# Editing a minibinder against a PhoU homolog

The target is the phosphate-specific transport system accessory protein PhoU homolog from Burkholderia sp.: MIDKHLSSQFDADLESVCAQMLEMGRLVKMQVTDAMDALNHLDAQAAQRVMRNEQRINTLEIDIDQECSNIIVRRQPAARDLRLLMAISKIITDLERVGDEAEKIAVCTQRLTQAGAQPHLMDGSALKQAGAMAISMLHRALESFMHLDTAATAQIVRDDCVINEAFHAFVRTLITYMKEDTQMISTGLDYLSAAKAIERIGDHATNLAEFTIYIVKGTDVRHISPEQLAQEALC

The starting binder is a three-helix design of 66 residues: GGSRKAALRAKQARIEEMMYDVMMAVARVKGRTDLVREIERAKREGKRKNEVLALLWQRTKAEVDA

The two are predicted to dock like this:
Amino acid sequence: MIDKHLSSQFDADLESVCAQMLEMGRLVKMQVTDAMDALNHLDAQAAQRVMRNEQRINTLEIDIDQECSNIIVRRQPAARDLRLLMAISKIITDLERVGDEAEKIAVCTQRLTQAGAQPHLMDGSALKQAGAMAISMLHRALESFMHLDTAATAQIVRDDCVINEAFHAFVRTLITYMKEDTQMISTGLDYLSAAKAIERIGDHATNLAEFTIYIVKGTDVRHISPEQLAQEALC
Amino acid sequence: GGSRKAALRAKQARIEEMMYDVMMAVARVKGRTDLVREIERAKREGKRKNEVLALLWQRTKAEVDA
């Protein structure tokens, strides 16, 4: 009787911390979306809202990490439950870093707006497309965790190549732009900083997807090739 | 293939090369032949490391702000 009652409290504890992690994921995804919208339209007020909301992400990370530790000490979980709690602790680190990158994009937007920049460099750009891909990857990684479904992981990792190629295309365009108009070099370097932030968001999204594989299979896949990762995800 | 760690290193090396290309473009536009030579030397030596790249990046940004 007491053991069943304590076991029911353990299930509630796990469900609560998973729900908090998913809420953190929702907030971080919203921050990246809002940061990209601010950058695409050079909207300084939207960028300022992104920066004000960063504190909520930091608070959630601290609270979730503390709760994971408390559950481990209190319940002494084993096997899959321990892997889940350890993965959540690592996932919230990557989510917080995605929040940091969204904040960097917002700061770039403020600098670009203060400089009187026009959004011509973003129109039809590979960088705008890379931002949309990073948001899509983040969304699919969170869905993968929610359902403990690893089928999408290989494609998420392959889609990171799309971001990398878009980054390289943007840099080539930036170099041409700076050579033809030296007054635009400062603006270009601000866009480069945003491009690096977008590339890093893609990296974090792949880490998130890989932690779902760790929960499901007990395999740390962060150090295997994309081909091996696809094979692991389908088994 | 190799490992995901090796793939990440290759990705970072390609990003570093692009950062050198940006720094070179800025240095040439600003007429800083001393900075052009330092960037070429660092690129040819194929090393160094985040510290060298970070220092060259700061000097390149200083040219933009001047």

The site is mostly helical. It combines a hydrophobic stretch, including target residues F167, V171, I175, M178, I185, L189 and L192, with a charged region containing D160, K196, E199, R200, D203 and E210. The binder's first helix lies across both, while its third helix meets the target around I185 and L189. Every residue numbered above 100 here belongs to the target, and the rest belong to the binder.

All structures and binding changes described here come from a computational model, and none is measured. Each step edits the parent sequence, meaning the best design up to that point.

## Step 1: V29L + K30M

Both edits fall in helix 1, where V29 rests against the target's K179, T182 and I185, and K30 has no lasting contact. With the pair introduced, predicted affinity rises, and the variant becomes the parent sequence.

L29 keeps K179 and I185 and trades T182 for M178, while M30 stays off the target. Elsewhere, W57 gains a hydrogen bond to S193, and D65 to S186. The longer leucine may reach the hydrophobic surface better, though its effect cannot be separated from that of K30M.

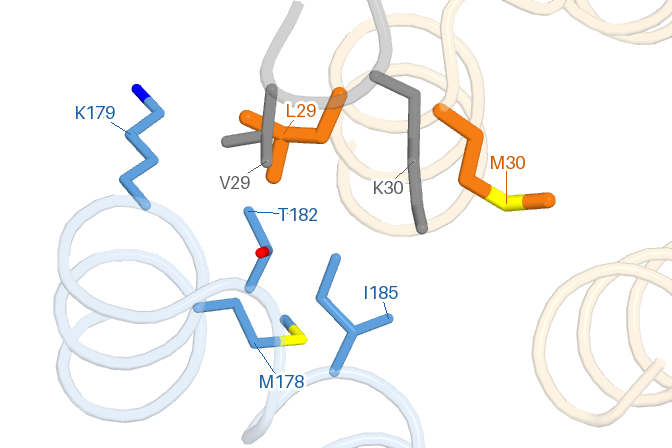
V29L + K30M, with old side chains in gray, new ones in orange, and target residues M178, K179, T182 and I185 in blue. The close-ups each come from a single predicted structure, whose polar contacts are dashed; the text goes by what most predictions agree on, which may be fewer bonds.

## Step 2: Q12K

Q12, in helix 1, only grazes the target's R200. With lysine here, the target is expected to find the binder an essentially unchanged partner, so the parent sequence stays.

K12 makes no stable contact, and R4 picks up contacts with V157 and H223. The glutamine probably contributes little in this pose.

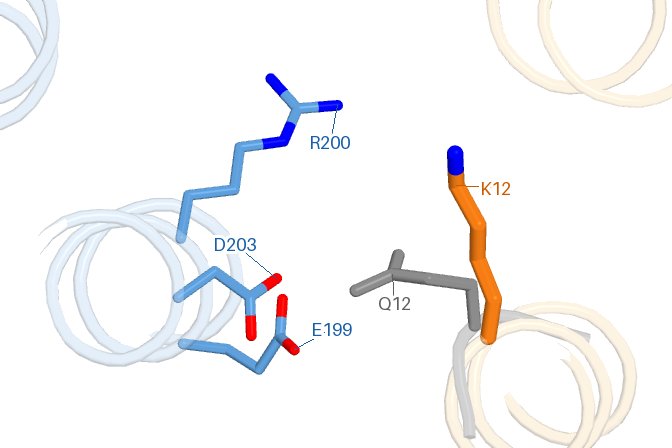
Q12K near target residues E199, R200 and D203.

## Step 3: K11N + Q12K + R14T + V22W

Along helix 1, K11 forms salt bridges with D160, E199 and D203 and touches N164. Q12 brushes R200, R14 brushes H168, and V22 sits against I175 and L192. The variant's affinity is estimated to be far lower than that of the parent sequence, and it is discarded.

No reliable pose emerges. Removing a positive charge from an acidic cluster could be responsible, as could forcing tryptophan into a space occupied by valine.

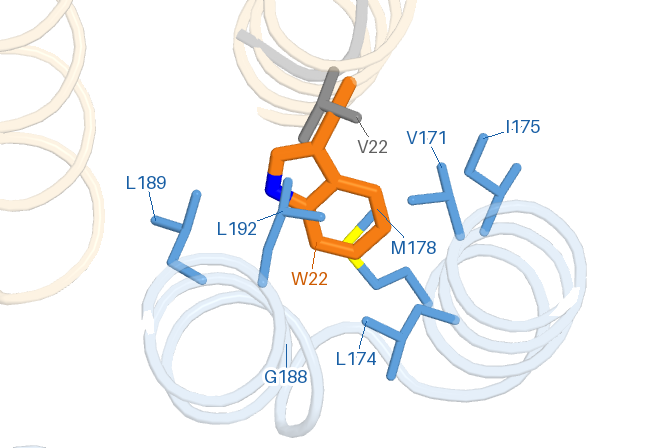
V22W among target residues V171, L174, I175, M178, L189 and L192.

## Step 4: K11R

This edit changes only the lysine that pairs with D160, E199 and D203, and it preserves the charge. The modelled complex is much looser than with the parent sequence, so K11 stays.

The binder can no longer be placed with confidence. Positive charge alone is apparently insufficient: lysine's compact ammonium group may fit among these carboxylates in a way that arginine's broad, flat guanidinium cannot.

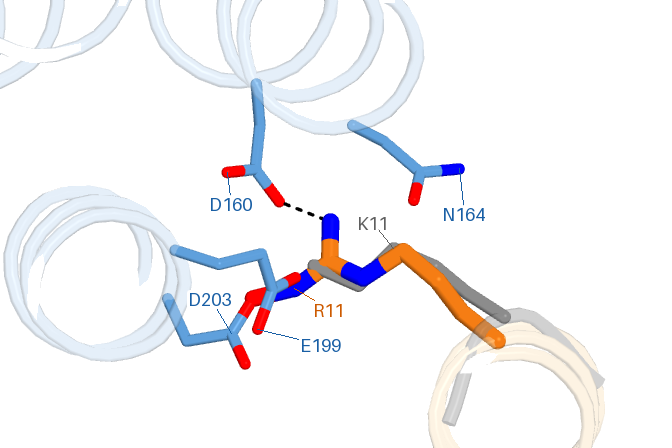
K11R with target residues D160, N164, E199 and D203.

## Step 5: M18Q + V64L

M18 in helix 1 lies against H168 and V171, and V64 in helix 3 against I185, S186 and L189. The predicted binding verdict is steady, and neither edit is kept.

The pose shifts. Q18 retains methionine's neighbors and hydrogen-bonds to H168, while L64 loses L189 and W57 loses its hydrogen bond to S193. The gains and losses may simply cancel.

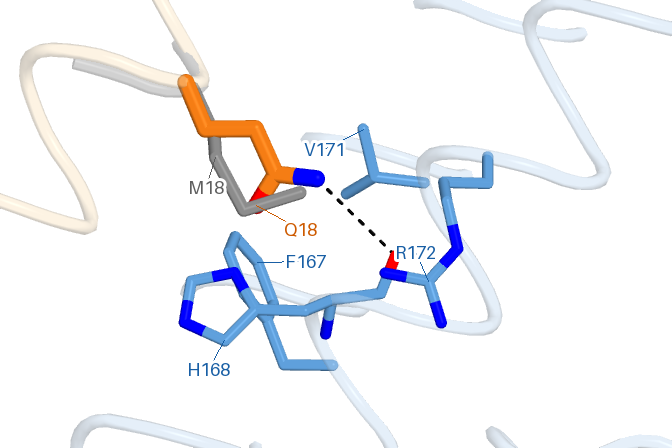
M18Q beside target residues F167, H168, V171 and R172.

## Step 6: G2N + R4D + V22I + L53D

In helix 1, G2 has no regular partner, R4 hydrogen-bonds to T206 and pairs with E210, and V22 contacts I175 and L192. L53, in helix 3, skims K196. Computed affinity is greatly diminished, and the parent sequence stands.

There is no trustworthy pose to inspect. D4 could be repelled by E210, and a charge at position 53 could disturb the helical bundle, but no single edit can be blamed.

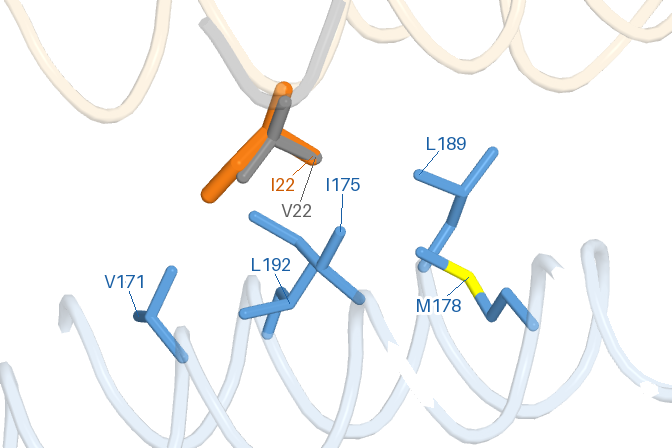
V22I with target residues V171, I175, M178, L189 and L192.

## Step 7: T60K

T60, in helix 3, makes only glancing contact with L189. With lysine introduced, predicted affinity falls sharply, and the edit is dropped.

The resulting pose is uncertain. A long, charged side chain is probably hard to accommodate beside this hydrophobic surface, even where the original residue hardly touches it.

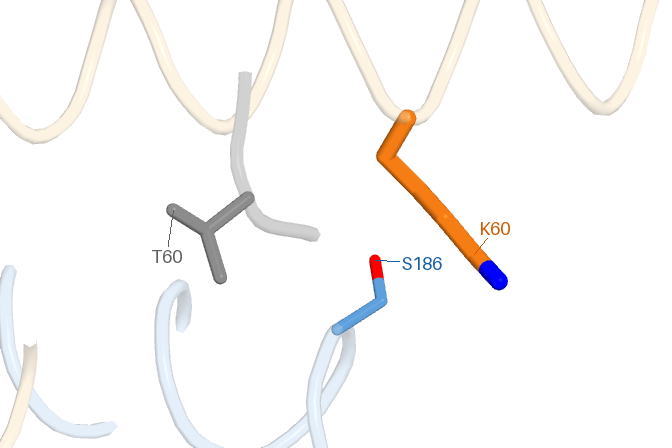
T60K near target residue S186, with the old binder laid onto the new pose.

## Step 8: A25V + V26A + N50E + V64E

In helix 1, A25 has no lasting contact and V26 meets M178, I185 and L189. In helix 3, N50 grazes R200 and V64 lies on I185, S186 and L189. The target is predicted to find this variant a tighter partner, and all four edits enter the parent sequence.

V25 now reaches I175, while A26 withdraws to light contact. E50 forms a salt bridge with R200. E64 touches Q183 and hydrogen-bonds to the backbone of I185 and S186 and to the S186 side chain. These last two residues begin a target helix, where exposed backbone NH groups suit a carboxylate. Any of these changes may contribute to the gain, which comes even though binder K49 now sits near the like-charged K196.

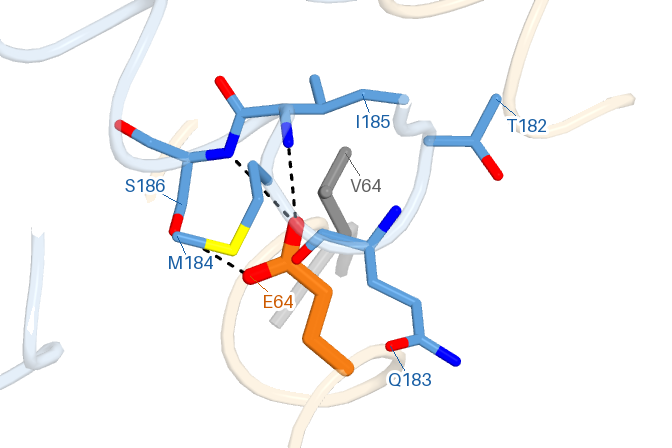
V64E with target residues T182 through S186, with the old binder laid onto the new pose.

## Step 9: T60V

In the current parent sequence, T60 rests on I185 and S186. The T60V variant's affinity is estimated to be higher, and the edit is carried forward.

V60 has the same neighbors, and K61 gains contact with S186. Valine is close to threonine in shape but has a methyl in place of the hydroxyl, which likely makes it cheaper to bury beside I185. A preference for nonpolar character also fits the result with lysine.

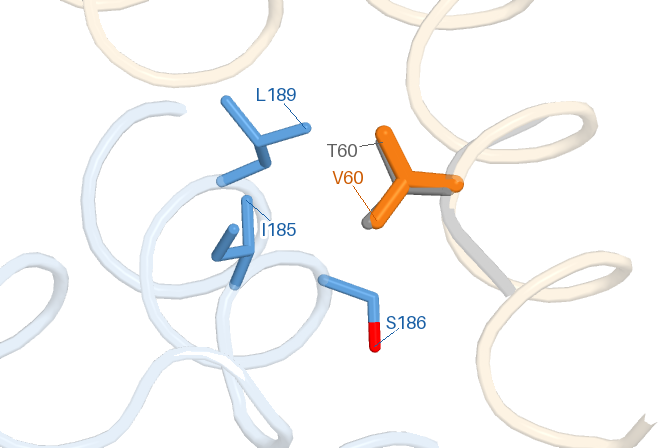
T60V against target residues I185, S186 and L189.

## Step 10: M18A

M18 now leans on F167 and H168, and alanine removes most of that side chain. The modelled complex is about as tight as before, so the parent sequence keeps methionine.

A18 touches V171 instead. The binder's N-terminal end gains hydrogen bonds to the backbone of R222, H223 and I224, while Q12 loses its bond to E199. As with glutamine earlier, methionine appears replaceable here.

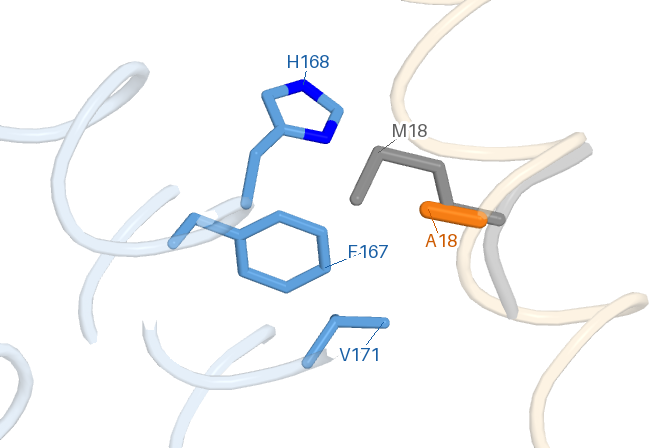
M18A beside target residues F167, H168 and V171.

## Step 11: I39L

I39 sits in helix 2 and has no consistent contact with the target. The computed verdict on binding is an improvement, and L39 joins the parent sequence.

Leucine also stays off the target, although R4 gains contact with I224 and M19 with F167. Direct contacts at position 39 do not explain the result. A subtle adjustment of the binder's own packing is one possibility.

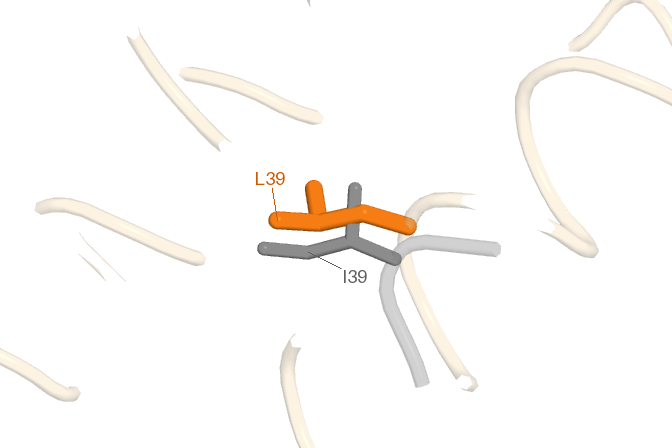
I39L, with no target residue close enough to be drawn.

## Step 12: E50D

By now E50, in helix 3, only brushes K196 and R200. With the shorter aspartate, predicted affinity is retained without a clear gain, so E50 stays.

D50 forms salt bridges with K104 and R200. However, binder R48 comes close to R200, and K5 and Q12 lose contacts with H223 and K196, respectively. These costs may offset the new charge pairs.

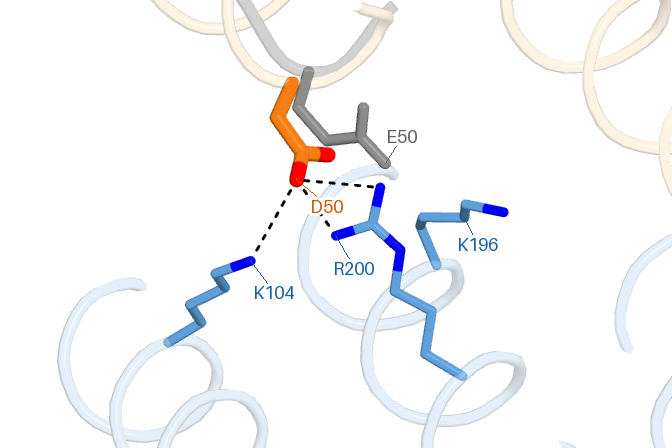
E50D with target residues K104, K196 and R200.

## Step 13: K11R + V25A + L29V + E64F

K11 sits in the acidic cluster, V25 touches I175, L29 meets M178, K179 and I185, and E64 hydrogen-bonds to I185 and S186. With all four replaced, predicted affinity drops steeply, and the variant is set aside.

No dependable pose is found. K11R was already very costly alone in an earlier parent sequence and may be enough to explain this. Phenylalanine also cannot reproduce glutamate's hydrogen bonds, and the smaller residues at 25 and 29 offer less hydrophobic surface.

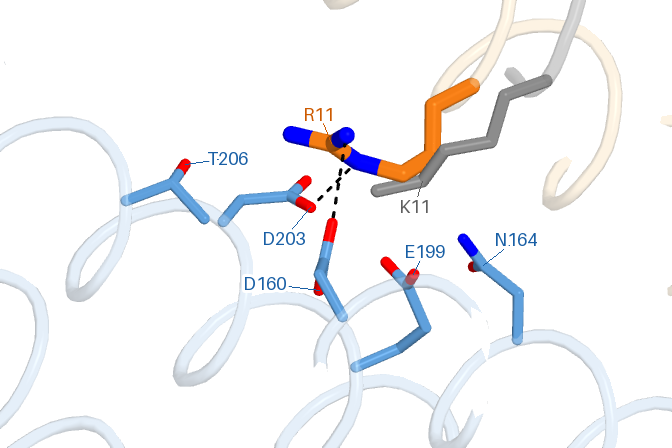
K11R among target residues D160, N164, E199, D203 and T206.

## Step 14: S3L + R4H + Q12F + V22M

In helix 1, S3 skims S225, and R4 pairs with E210 while lying along R222, H223 and I224. Q12 hydrogen-bonds to K196, E199 and D203, and V22 nestles against V171, I175 and L192. The target is expected to find this variant a far looser partner, so the parent sequence is unchanged.

L3 touches P226, H4 hydrogen-bonds to E210, F12 lies against D203, and M22 extends its reach to L174, M178 and G188. Possible costs include the lost salt bridge, an aromatic ring replacing hydrogen bonds beside a carboxylate, and crowding at position 22.

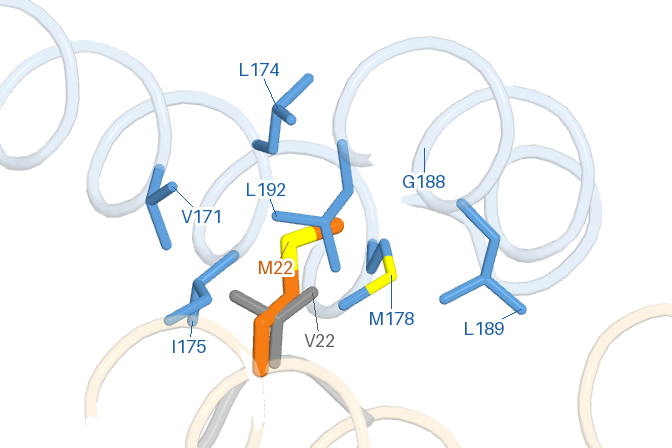
V22M among target residues V171, L174, I175, M178, G188, L189 and L192.

## Step 15: M18A

The edit from step 10 returns, now with L39 present and M18 still against F167 and H168. Affinity is estimated to be close to that of the parent sequence, and the edit is not adopted.

A18 again touches V171. R14 engages H168, perhaps making up for the missing methionine, while R4 loses its salt bridge to E210 and its contacts with R222 and I224.

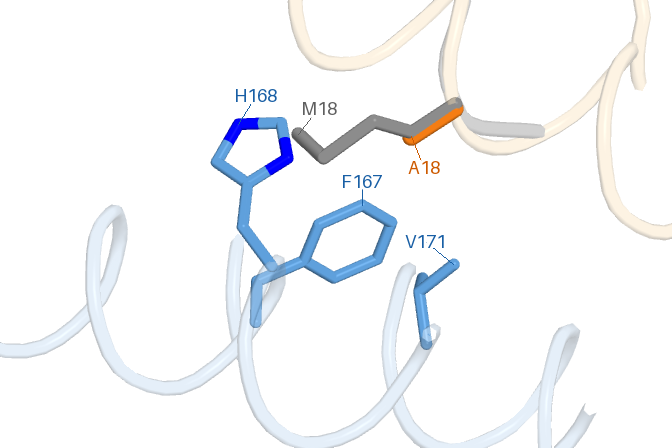
M18A with target residues F167, H168 and V171.

## Step 16: R37E

This edit reverses a charge in helix 2, where R37 has no stable target contact. The predicted complex is essentially as tight as before, and the parent sequence keeps R37.

E37 finds no partner on the target either, and contacts elsewhere shift only a little. The position is probably too far from the interface for its charge to matter.

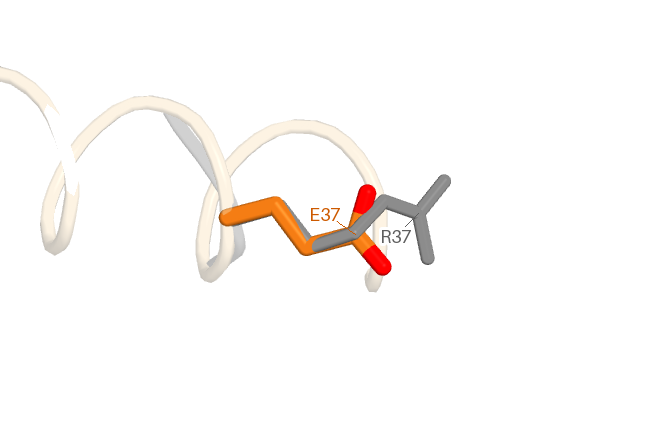
R37E, with no target residue near enough to show.

## Step 17: E63A

E63 lies in helix 3, next to E64, and makes no lasting contact with the target. The predicted binding verdict is much worse, and the edit is not kept.

A63 is also out of contact. Elsewhere, K5 loses H223, M19 loses F167, L53 loses L189, and E50 approaches the like-charged E101, although V25 and L29 gain neighbors. The effect seems indirect, and the contacts do not clearly explain its size.

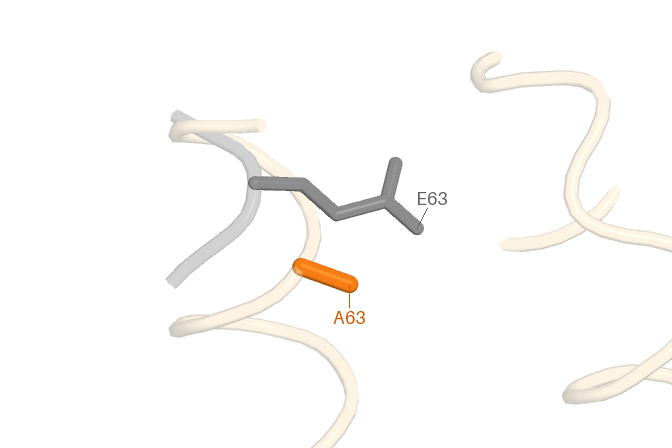
E63A, with the old binder laid onto the new pose and no target residue close enough to be drawn.

## Step 18: M18A + R48P + K49A + E63A

M18 contacts F167 and H168, and K49, early in helix 3, sits near the target's positive K196. Neither R48, in the preceding loop, nor E63 has a regular target partner. Predicted affinity improves, and this variant becomes the parent sequence.

A18 touches V171, while P48, A49 and A63 stay off the target. R14 meets H168, and E50 gains a salt bridge with K104 while also nearing E101. Removing positive charges close to K196 and R200 plausibly eases repulsion, and proline may stiffen the loop. Alone, M18A was neutral and E63A very costly, so the gain appears to depend on the edits at 48 and 49 or on the combination.

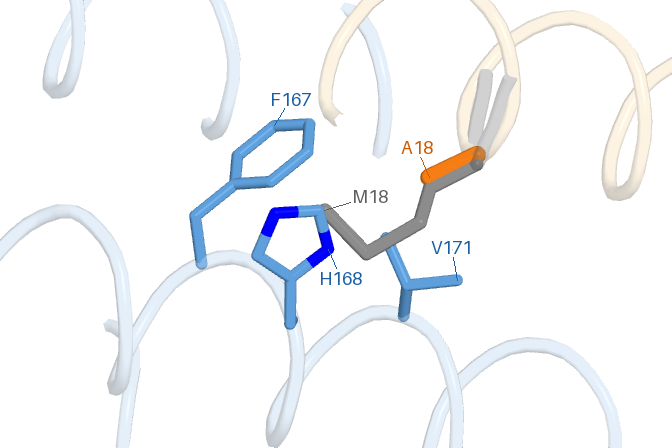
M18A next to target residues F167, H168 and V171.

## Step 19: K11E + M19W + V22F + E64H

K11 pairs with D160, E199 and D203, and M19 lies on L192 and K196. V22 contacts V171, I175, M178 and L192, and E64 hydrogen-bonds to I185 and S186. With these edits introduced, computed affinity falls a long way, and none is kept.

E11 hydrogen-bonds to H168 but has none of lysine's salt bridges, and H64 touches Q183 without glutamate's hydrogen bonds. W19 keeps the same neighbors, while F22 adds L174, G188 and L189. The extra bulk apparently cannot make up for the lost polar interactions and may itself crowd the interface.

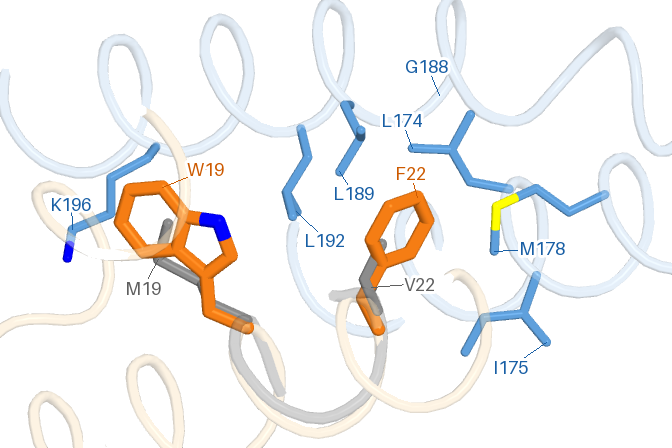
V22F and M19W with target residues L174, I175, M178, G188, L189, L192 and K196.

## The resulting design

The best design is the one from step 18: GGSRKAALRAKQARIEEAMYDVMMVAARLMGRTDLVRELERAKREGKPAEEVLALLWQRVKAAEDA

It carries M18A + A25V + V26A + V29L + K30M + I39L + R48P + K49A + N50E + T60V + E63A + V64E. It is predicted to bind far better than the starting design, and its interface is modelled with confidence.

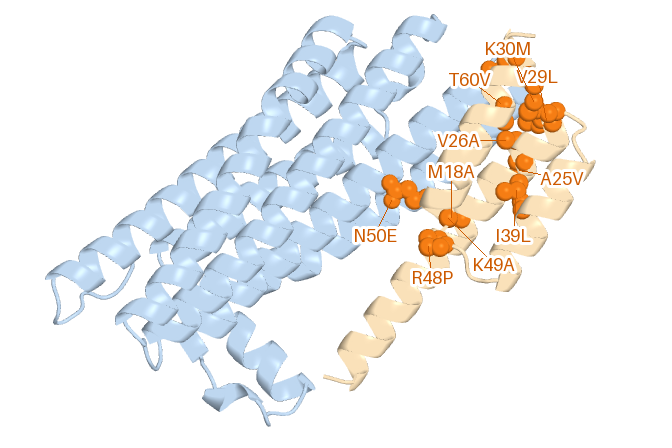
The whole final complex, with the target in pale blue, the binder in pale orange, and side chains that differ from the start as orange spheres.

## What this target wants from a binder

The predictions favor a hydrophobic center with polar anchors on either side. The best-supported anchor is lysine at binder position 11, facing the target's D160, E199 and D203, where even arginine is a poor substitute. On the other side, glutamate at 64 suits the helix start at I185 and S186. An acid at 50 pairs with K104 and R200, and R4 pairs with E210. The case for these last three rests mostly on contacts and grouped edits.

In the center, the predictions favor aliphatic side chains and methionine. I15, M19, V22, V25 and L29 run along the surface from F167 to M178 and across to L192, while L53, L56 and V60 gather around L189. Nearby, W57 lies against R111 and hydrogen-bonds to D190. Position 60 does better with valine than with threonine, and position 18 tolerates alanine.

The predictions argue against replacing K11 or putting lysine at 60, and more tentatively against positive charge at 48 and 49. Every variant with a larger residue at 22 fares far worse, though always alongside other edits. Finally, positions off the interface deserve checking in context: I39L improves predicted binding without touching the target, and E63A is harmful alone yet belongs to the best design.